# Supplementary Note: Sequence Changes in a Nanobody Against A-type ATP Synthase Subunit F

Target, A-type ATP synthase subunit F (possibly one domain of it): MRVALVADFDTAIGFKLAGLKEVYAVTDGRQAEEVINKLTKNAEIGIIIITESLANQIRQYIKEKLYERLIPIIVEIPDKKWAPTAMEFIKDIVKRTIGIELLIG

Starting binder, a nanobody: QVQLVESGGALVQPGGSLRLSCAASGFTGRIRTERWYRQAPGKEREWVAGMYLEIGYISYEDSVKGRFTISRDDARNTVYLQMNSLKPEDTAVYYCNVLNYEHYWGQGTQVTVSS

Predicted starting complex, target first:
């Protein structure tokens, strides 16, 4: 089970450099929604990480379409400089995907 | 009626401790994320700590790691922020934020760290 990120360019670069494969840089909520729609069709994606400011732009979409679903789990992260800390965060999140796979069976 | 009620803010001396509480009521769905934010005078609100319930993950802002602990009492539907080794720069209004399908904010509780 895999982890994807949808974020602004600077955050996306930080996570990509930290080793996350599924990174999608977007400029606004409409692009974020388009990417998330595609990601939800991929059963391999168990977690989608999104920055808080982007999530707020698509709050109604998240509420109506995403939070009903068991998978993917939407993780809203704060808007901050992630480049120095993204590697630690990815390591921690990847450990949690093992727990999610066990719940699904 | 969703309500978040923060409490526990006080005036304390540097090096002191406080425990903030955020009692949540009126939610009709699973709570997904619980967070603490703070806002110092003249500054933007900043994230302090987060509990991501769906994945069992806890994260802290760098300047509070090792000093602050976020925790939850499921029976009381209450989130806590234990703040130890307080410094003058921790002075702020502290807000809890809870996410189920929408974000909800409390009114805030004032923490002042001063000699």
């Amino acid at each position: 089970m895999r982890v994807a990120l949808v974020a602004d360019f600077d955050t996306a670069i930080g996570f990509k450099l930290a080793g996350l494969k599924e990174v999608y840089a977007v400029t606004d909520g409409r692009q974020a929604e388009e990417v998330i729609n595609k990601l939800t069709k991929n059963a391999e994606i168990g977690i989608i990480i999104i920055t808080e400011s982007l999530a707020n732009q698509i709050r109604q979409y998240i509420k109506e379409k995403l939070y009903e679903r068991l998978i993917p789990i939407i993780v809203e992260i704060p808007d901050k400089k992630w480049a120095p800390t993204a590697m630690e965060f990815i390591k921690d999140i990847v450990k949690r995907t093992i727990g999610i796979e066990l719940l699904i069976g | 009626q969703v309500q978040l009620v923060e409490s526990g803010g006080a005036l304390v001396q540097p090096g002191g401790s406080l425990r903030l509480s955020c009692a949540a009521s009126g939610f009709t769905g699973r709570i997904r994320t619980e967070r603490w934010y703070r806002q110092a005078p003249g500054k933007e609100r900043e994230w302090v700590a987060g509990m991501y319930l769906e994945i069992g993950y806890i994260s802290y802002e760098d300047s509070v790691k090792g000093r602050f602990t976020i925790s939850r009492d499921d029976a009381r539907n209450t989130v806590y922020l234990q703040m130890n080794s307080l410094k003058p720069e921790d002075t702020a209004v502290y807000y809890c934020n809870v996410l189920n399908y929408e974000h909800y904010w409390g009114q805030g509780t004032q923490v002042t760290v001063s000699s």

Subunit F belongs to the central stalk of a rotary enzyme that couples ion flow to ATP synthesis. Binder residues are numbered sequentially along the chain shown, not by an antibody numbering scheme. Every structure and every outcome below is a model's computed estimate of the interface, and none is a laboratory measurement.

The site on the target combines a greasy strand surface with a charged rim. Target residues I73, V75 and I77 supply apolar strand surface, with F89 and I93 on a neighboring helix. Around them lie the positive residues R59, K63, K80 and R96 and the negative residues E52, E76, E88 and D92. Target Y67 offers an aromatic face in a loop.

In the starting model, all three CDRs take part. In CDR1, binder R30 bonds to the backbone of target Y67, R32 lies against the Y67 side chain, and R35 forms a salt bridge with target E52 and reaches the backbone of E76. In CDR2, binder Y52 covers target V75, E54 and I55 lie on I73, the backbone of G56 bonds to R96, and Y57 sits among F89, D92 and I93. In CDR3, binder Y101 rests on target K63 and Y67, and H103 bonds to R59 and E76. Framework residues Y37 and W47 add contacts to target E52 and P78.

Each variant below is compared with the template, meaning the best-ranked design up to that point. A variant becomes the new template only if it is predicted to be better.

## 1. H103F

Summary for H103F, as predicted: a setback. The template keeps H103. This CDR3 histidine hydrogen-bonds to target R59 and E76, a positive and a negative residue side by side. The model does not place F103 with confidence, so its new contacts cannot be read. A plausible reason for the drop is that a bulky, apolar ring sits poorly between two charged side chains.

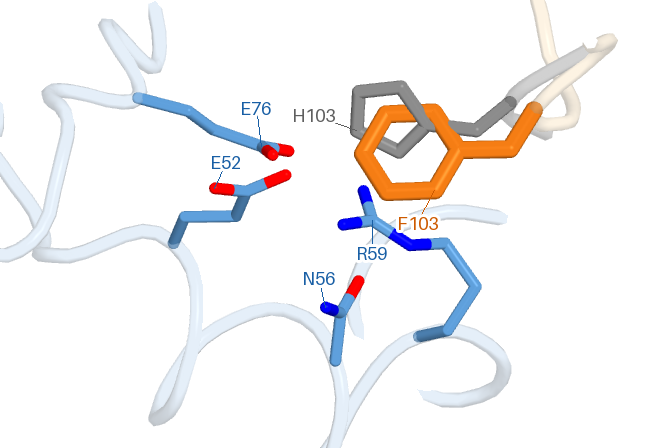
Close-up of H103F, with the old side chain in gray, the new one in orange and target residues E52, N56, R59 and E76 in blue. Only one of the repeated predictions is pictured each time, with dashes for its possible hydrogen bonds; the description keeps to bonds found in a majority of the models.

## 2. E54R/G56W/L99I/Y101T

E54R/G56W/L99I/Y101T is predicted to make binding weaker, and the template is unchanged. Two replacements fall in CDR2 and two in CDR3. Before the change, binder E54 lies on target I73, the backbone of G56 bonds to R96, L99 lightly touches R59, Y67 and E76, and Y101 rests on K63 and Y67. None of the four new side chains has a dependable position in the model. Exchanging glycine for tryptophan adds a great deal of bulk at a close contact, which may contribute, but the four effects cannot be separated.

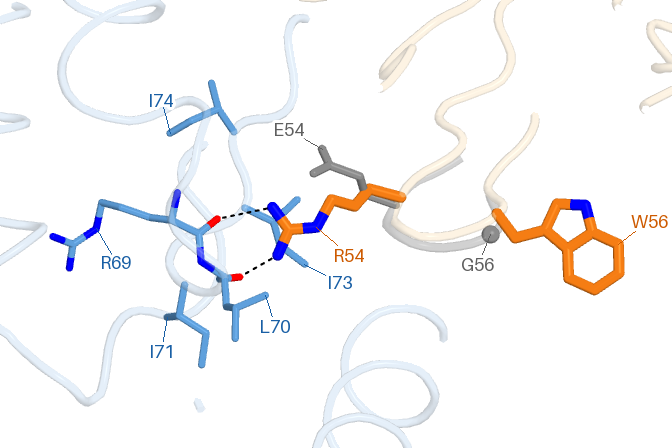
Close-up of E54R and G56W, with target residues R69, L70, I71, I73 and I74 drawn.

## 3. R32W

The R32W variant is built from the template. Toward the target, it is predicted to be the weaker binder, so R32 stays. In the template this CDR1 arginine lies along the side chain of target Y67. Tryptophan could in principle stack on a tyrosine, yet the model gives no reliable placement for W32. The large, rigid ring system may simply be hard to fit here.

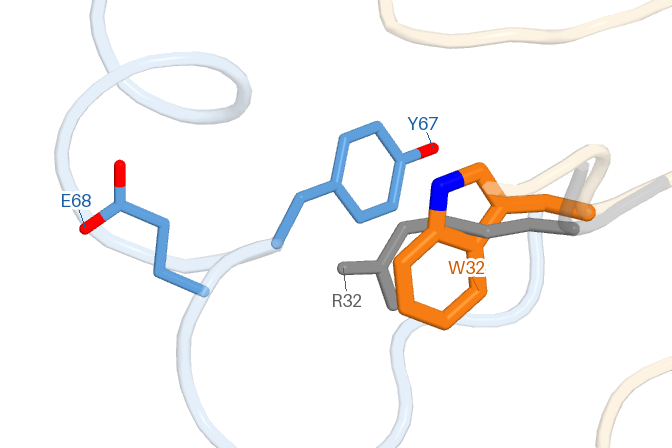
Close-up of R32W, with target residues Y67 and E68 drawn.

## 4. R35I/Y57F/L99W/Y101D

Under R35I/Y57F/L99W/Y101D, the predicted affinity of this binder moves downward, and the template is kept. The edits touch all three CDRs. Binder R35 starts with a salt bridge to target E52 and a bond to the backbone of E76. Y57 bonds to D92 and rests against F89, D92 and I93. L99 grazes R59, Y67 and E76, while Y101 covers K63 and Y67. The new side chains are not confidently positioned. Isoleucine cannot supply the charge that arginine offers to E52, which is one possible cost, but the result belongs to the group and not to any single edit.

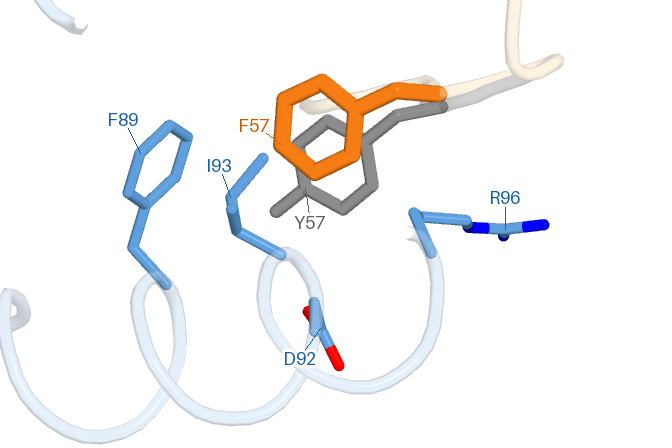
Close-up of Y57F, with the variant laid onto the earlier design's pose and target residues F89, D92, I93 and R96 drawn.

## 5. R32M

For R32M, the predicted affinity call is flat: the variant ranks about level with the template, which therefore stays as it was. Binder M32 keeps the contact that R32 made with the side chain of target Y67, and the neighboring CDR3 residue E102 now leans on R59. Methionine is long, flexible and apolar, so it can plausibly cover the tyrosine much as the arginine's chain does. In this template, R32 makes no listed salt bridge that the replacement would forfeit.

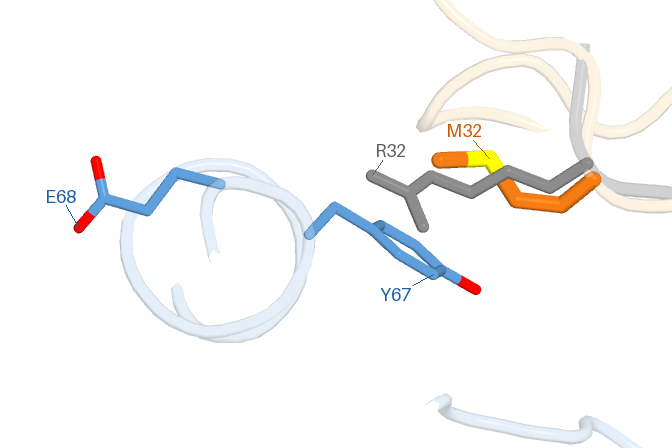
Close-up of R32M, with target residues Y67 and E68 drawn.

## 6. R30Q/Y101D/E102W/H103Q

Mutation R30Q/Y101D/E102W/H103Q; predicted binding call: weakened relative to the template, which is retained. One edit is in CDR1 and three are consecutive in CDR3. Binder R30 had bonded to the backbone of target Y67, Y101 had rested on K63 and Y67, E102 had lightly touched R59 and K63, and H103 had bonded to R59 and E76. The model is unsure where all four replacements go. Trading E102 for tryptophan removes a negative charge beside two positive target residues, a likely disadvantage, though its share of the loss cannot be isolated.

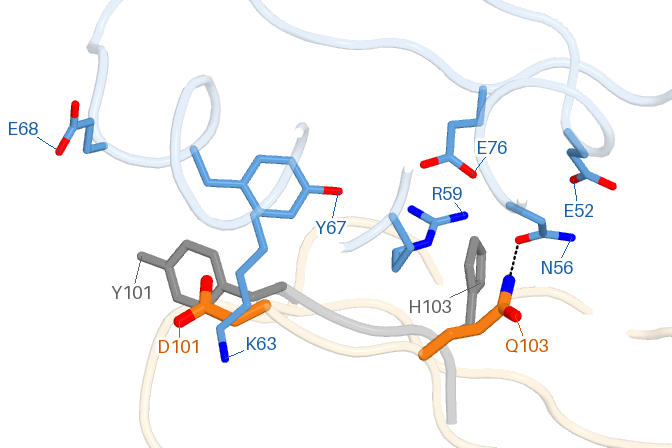
Close-up of Y101D and H103Q, with target residues E52, N56, R59, K63, Y67, E68 and E76 drawn.

## 7. Y101R

Summary for Y101R, as predicted: an improvement. R101 is carried forward in the new template. The original CDR3 tyrosine rests on target K63 and Y67. Arginine keeps both contacts, and its side chain adds a hydrogen bond to the backbone of K63. Elsewhere, binder Y57 gains contact with R96, while R30 loses its bond to the backbone of Y67. A long side chain that covers the same surface and also makes a polar contact is a reasonable explanation for the gain.

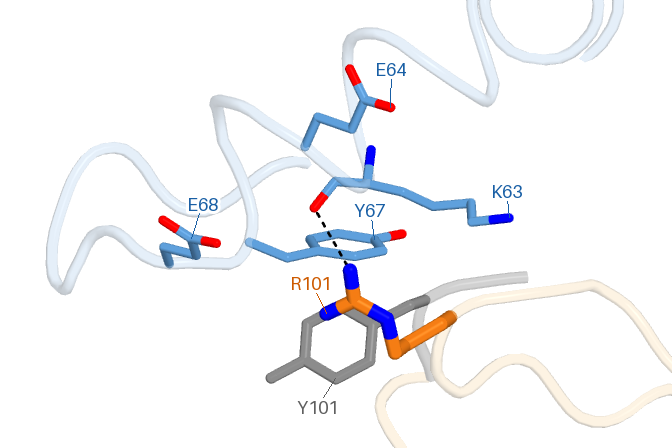
Close-up of Y101R, with target residues K63, E64, Y67 and E68 drawn.

## 8. L99V

L99V is predicted to make binding weaker, so L99 remains in the template. This CDR3 leucine touches target R59, Y67 and E76 only lightly, and the valine retains just the light touch on Y67. Around it, binder R32 gains a bond to the backbone of Y67 and H103 settles against R59, but R35 loses its contact with the E76 side chain and Y57 its contact with R96. Valine is shorter than leucine, so reduced reach is the simplest inference.

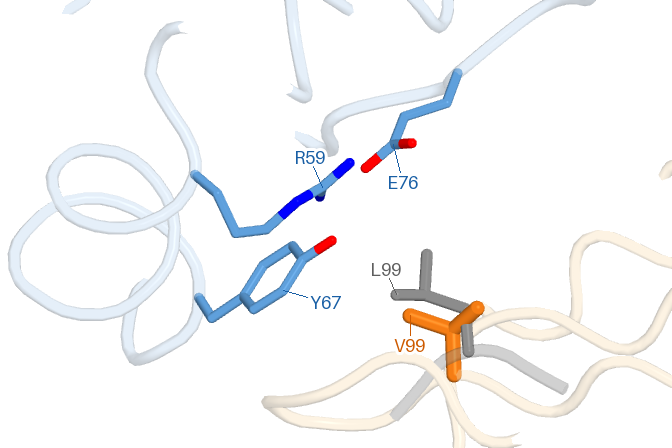
Close-up of L99V, with target residues R59, Y67 and E76 drawn.

## 9. G56D

The G56D variant is built from the template. Toward the target, it is predicted to be the stronger binder, and D56 is carried forward. The position is in CDR2, where the backbone of G56 hydrogen-bonds to target R96. The backbone of D56 makes the same bond, so the listed contacts do not themselves explain the gain. Aspartate does bring a negative charge close to a positive arginine, and that attraction may help.

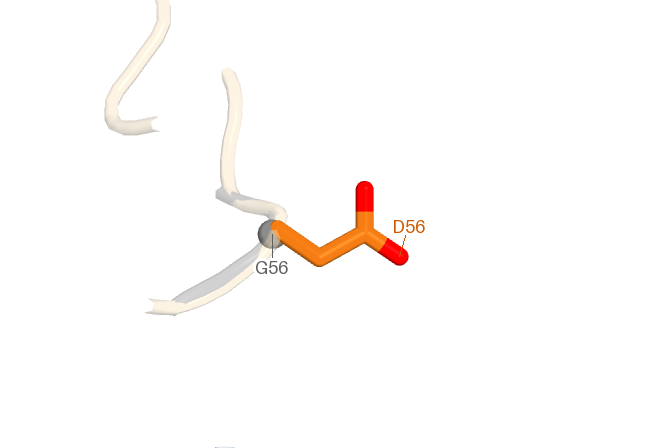
Close-up of G56D, in which no target residue is close enough to be drawn.

## 10. R32W

Under R32W, now tested with R101 and D56 in place, the predicted affinity of this binder moves downward by a large margin. R32 is kept. The arginine again lies against target Y67, and again the model cannot settle W32 in a trustworthy position. The bulk of tryptophan remains the likeliest difficulty, since the slimmer methionine was tolerated at this position in the starting design.

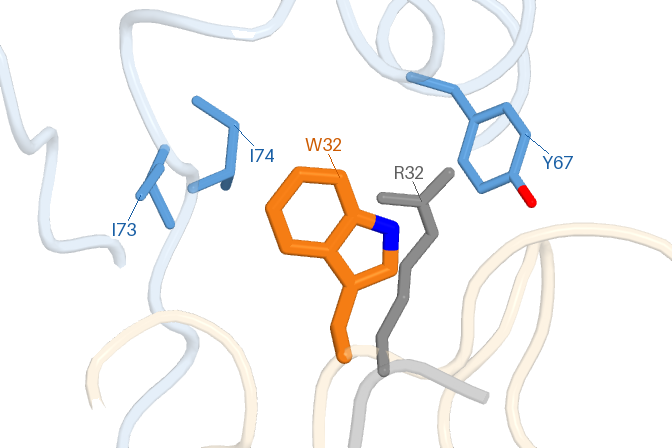
Close-up of R32W in the later template, with target residues Y67, I73 and I74 drawn.

## 11. E102M

For E102M, the predicted affinity call is down, and far down, so E102 stays in the template. This CDR3 glutamate forms a salt bridge with target K63 and lies against it. M102 only skims R59 and K63. Binder R30 gains bonds to Y67 and R32 gains one to the backbone of I74, while Y52 loses its bond to the backbone of E76 and R101 its bond to the backbone of K63. The lost salt bridge is the most direct explanation: methionine has no charge to offer a lysine.

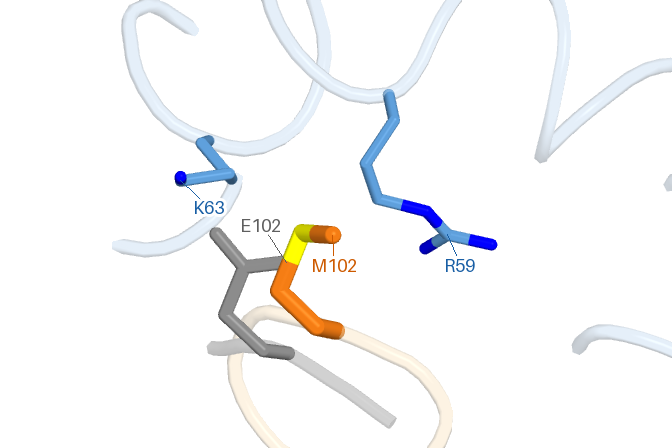
Close-up of E102M, with target residues R59 and K63 drawn.

## 12. L99R

Mutation L99R; predicted binding call: far weaker relative to the template, which keeps L99. On paper the arginine makes more of the site than leucine does. It bonds to target Y67, lies against E76 and forms a salt bridge with it, where leucine made only light contacts. Binder I55 also gains contact with V75, but Y52 loses its contact with V75 and its bond to the backbone of E76. The contacts do not adequately explain so large a drop. The case shows that a new salt bridge does not guarantee a better predicted binder.

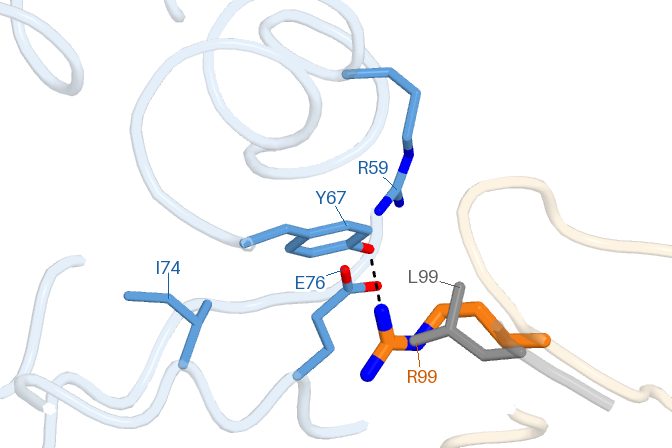
Close-up of L99R, with target residues R59, Y67, I74 and E76 drawn.

## 13. Y52L/H103K

Summary for Y52L/H103K, as predicted: a large setback. Both original residues stay. In CDR2, binder Y52 covers target V75 and bonds to the backbone of E76; in CDR3, H103 bonds to R59 and E76. Neither L52 nor K103 is placed with confidence. Leucine lacks the aromatic ring and hydroxyl of tyrosine, and lysine brings positive charge near R59. Either could hurt, and the pair does not show which matters more.

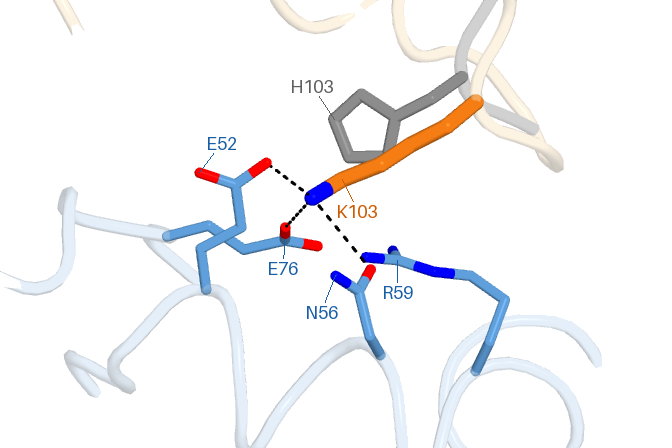
Close-up of H103K, with target residues E52, N56, R59 and E76 drawn.

## 14. E54V/S59E/L99M/R101A

E54V/S59E/L99M/R101A is predicted to make binding much weaker, and the template is unchanged. Several local contacts look favorable. V54 still covers target I73, E59 gains a salt bridge with K80 and touches W82 and F89, and M99 rests on E76. At position 101, however, the arginine's bond to the backbone of K63 and its salt bridge with E68 disappear, leaving alanine in contact with K63 and Y67. Binder Y52 and I55 also shift their contacts across the strand surface. The loss of charge at 101 may contribute, but no one edit can be held responsible.

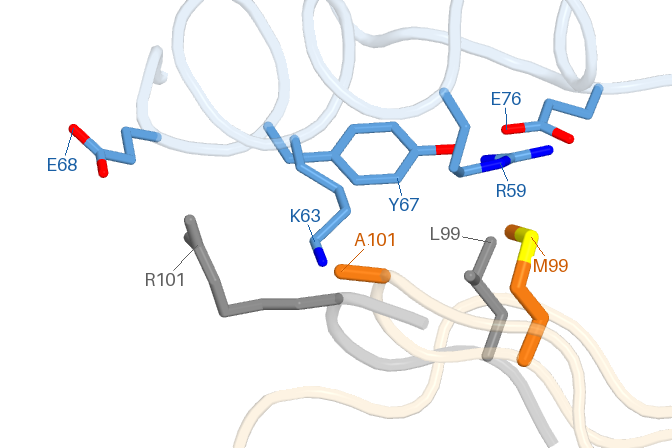
Close-up of R101A and L99M, with target residues R59, K63, Y67, E68 and E76 drawn.

## 15. Y57T/S59D

The Y57T/S59D variant is built from the template. Toward the target, it is predicted to be the stronger binder, and both CDR2 replacements are carried forward. Binder Y57 had bonded to target D92 and rested against F89, D92 and I93; T57 makes only slight contact with D92 and R96. S59 had brushed F89, and D59 now sits lightly near K80, W82 and F89. Binder R30 gains bonds to Y67 and contact with its side chain, while Y52, E61 and R101 each lose a polar contact. A negative aspartate near positive K80 is a sensible fit, but the pair does not reveal how the gain is divided.

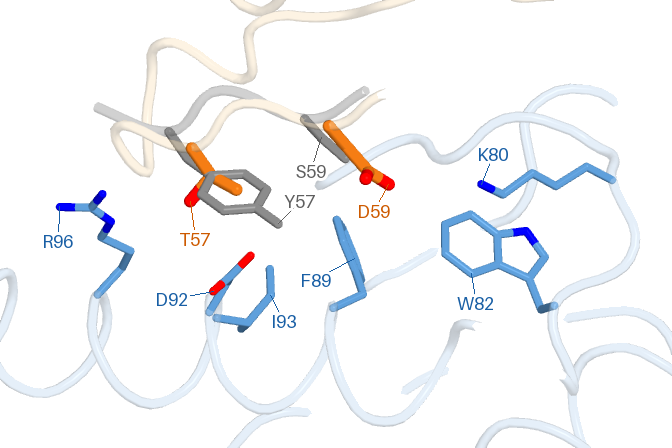
Close-up of Y57T and S59D, with target residues K80, W82, F89, D92, I93 and R96 drawn.

## 16. T33S/N100Y/R101E/H103G

Under T33S/N100Y/R101E/H103G, the predicted affinity of this binder moves upward, and all four replacements enter the template. Position 33, in CDR1, has no steady target contact before or after. Position 100 touches target Y67 only lightly in both forms. R101 gives up a salt bridge with E68, while E101 still covers K63 and Y67 and its backbone bonds to R59. H103 loses its bond to R59, since glycine has no side chain to make it. Binder R35 also loses its polar contacts with E52 and E76. A negative residue at 101 suits the positive surroundings of K63 and R59, which may help, but the four edits share the credit.

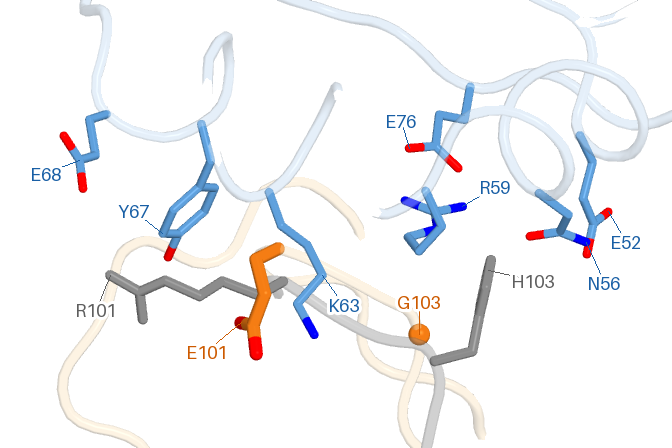
Close-up of R101E and H103G, with target residues E52, N56, R59, K63, Y67, E68 and E76 drawn.

## 17. T57Y/E101Y

For T57Y/E101Y, the predicted affinity call is flat, and the template keeps T57 and E101. Binder Y57 regains its bond to target D92 and its contacts with F89, D92 and I93. Y101 preserves what E101 had: a backbone bond to R59 and contact with K63 and Y67. The R35 salt bridge with E52 returns, but W47, Y52 and I55 lose contacts with K80, F89 and V75 respectively. Gains and losses may roughly cancel.

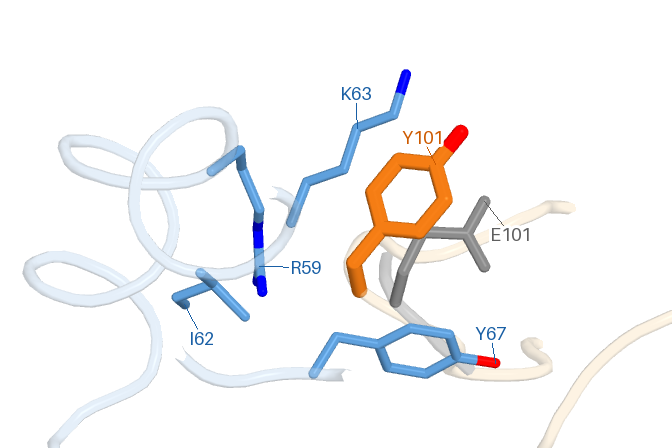
Close-up of E101Y, with target residues R59, I62, K63 and Y67 drawn.

## 18. R32L

Mutation R32L; predicted binding call: far weaker relative to the template, which retains R32. In this template the arginine does more than cover target Y67. It forms a salt bridge with E76 and bonds to the backbone of I74, despite lying near the like-charged R59. L32 keeps only the contact with Y67, and the backbone bond from binder E101 to R59 is also lost. Losing the arginine's charge and hydrogen bonding is the likely reason.

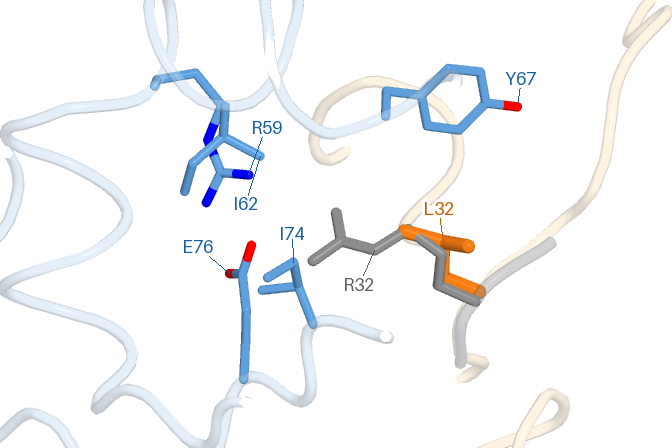
Close-up of R32L, with target residues R59, I62, Y67, I74 and E76 drawn.

## The final design

The best-ranked design is the template that emerged from T33S/N100Y/R101E/H103G. Relative to the starting binder it carries T33S, G56D, Y57T, S59D, N100Y, Y101E and H103G, and it is predicted to be far better.

Final binder: QVQLVESGGALVQPGGSLRLSCAASGFTGRIRSERWYRQAPGKEREWVAGMYLEIDTIDYEDSVKGRFTISRDDARNTVYLQMNSLKPEDTAVYYCNVLYEEGYWGQGTQVTVSS

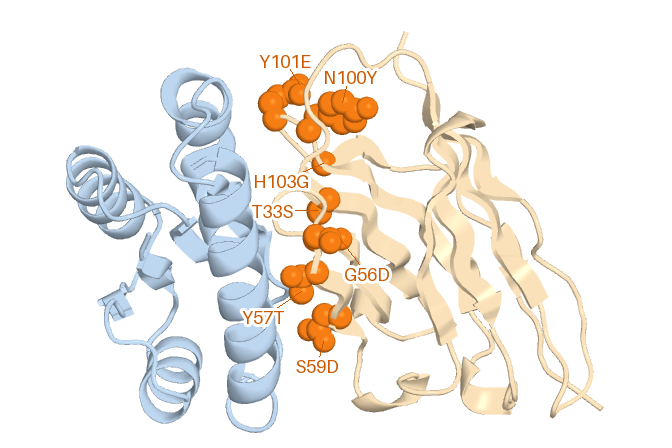
The whole final complex, with the target in pale blue, the binder in pale orange and the side chains that differ from the start shown as orange spheres.

## What this target wants from a binder

The predictions favor a binder that covers the apolar strand and matches the charges around it. In CDR2, Y52 and I55 cover the strand surface with apolar contact, and E54 lies on target I73. The one replacement of Y52 came in a pair that fared far worse. Beside them, negative side chains suit the positive rim: in the final model D56 forms a salt bridge with target R96, and D59 forms one with K80. Aspartate at 56 is supported by a single edit, whereas D59 was tested only with Y57T. Position 57 appears permissive, since threonine and tyrosine both occur in well-ranked designs.

In CDR1, R30 contacts target Y67, and R32 links Y67, the backbone of I74 and E76. The predictions favor arginine at 32 in the final setting. Methionine was tolerated only in the starting design, and tryptophan did poorly in two templates.

In CDR3, E102 should stay negative to pair with target K63, and L99 is best left as leucine, because every replacement tried there, alone or in a group, lowered the prediction. Position 101 calls for a side chain that covers K63 and Y67. Arginine helped by itself, and glutamate did so within a group. Aspartate, threonine and alanine appeared only in groups that fared worse. At 103, glycine is compatible with the best design, while phenylalanine is disfavored.

The things to avoid are bulky rings at 32 and 103, loss of charge at 102, and the assumption that any added contact, even a salt bridge, must improve predicted binding.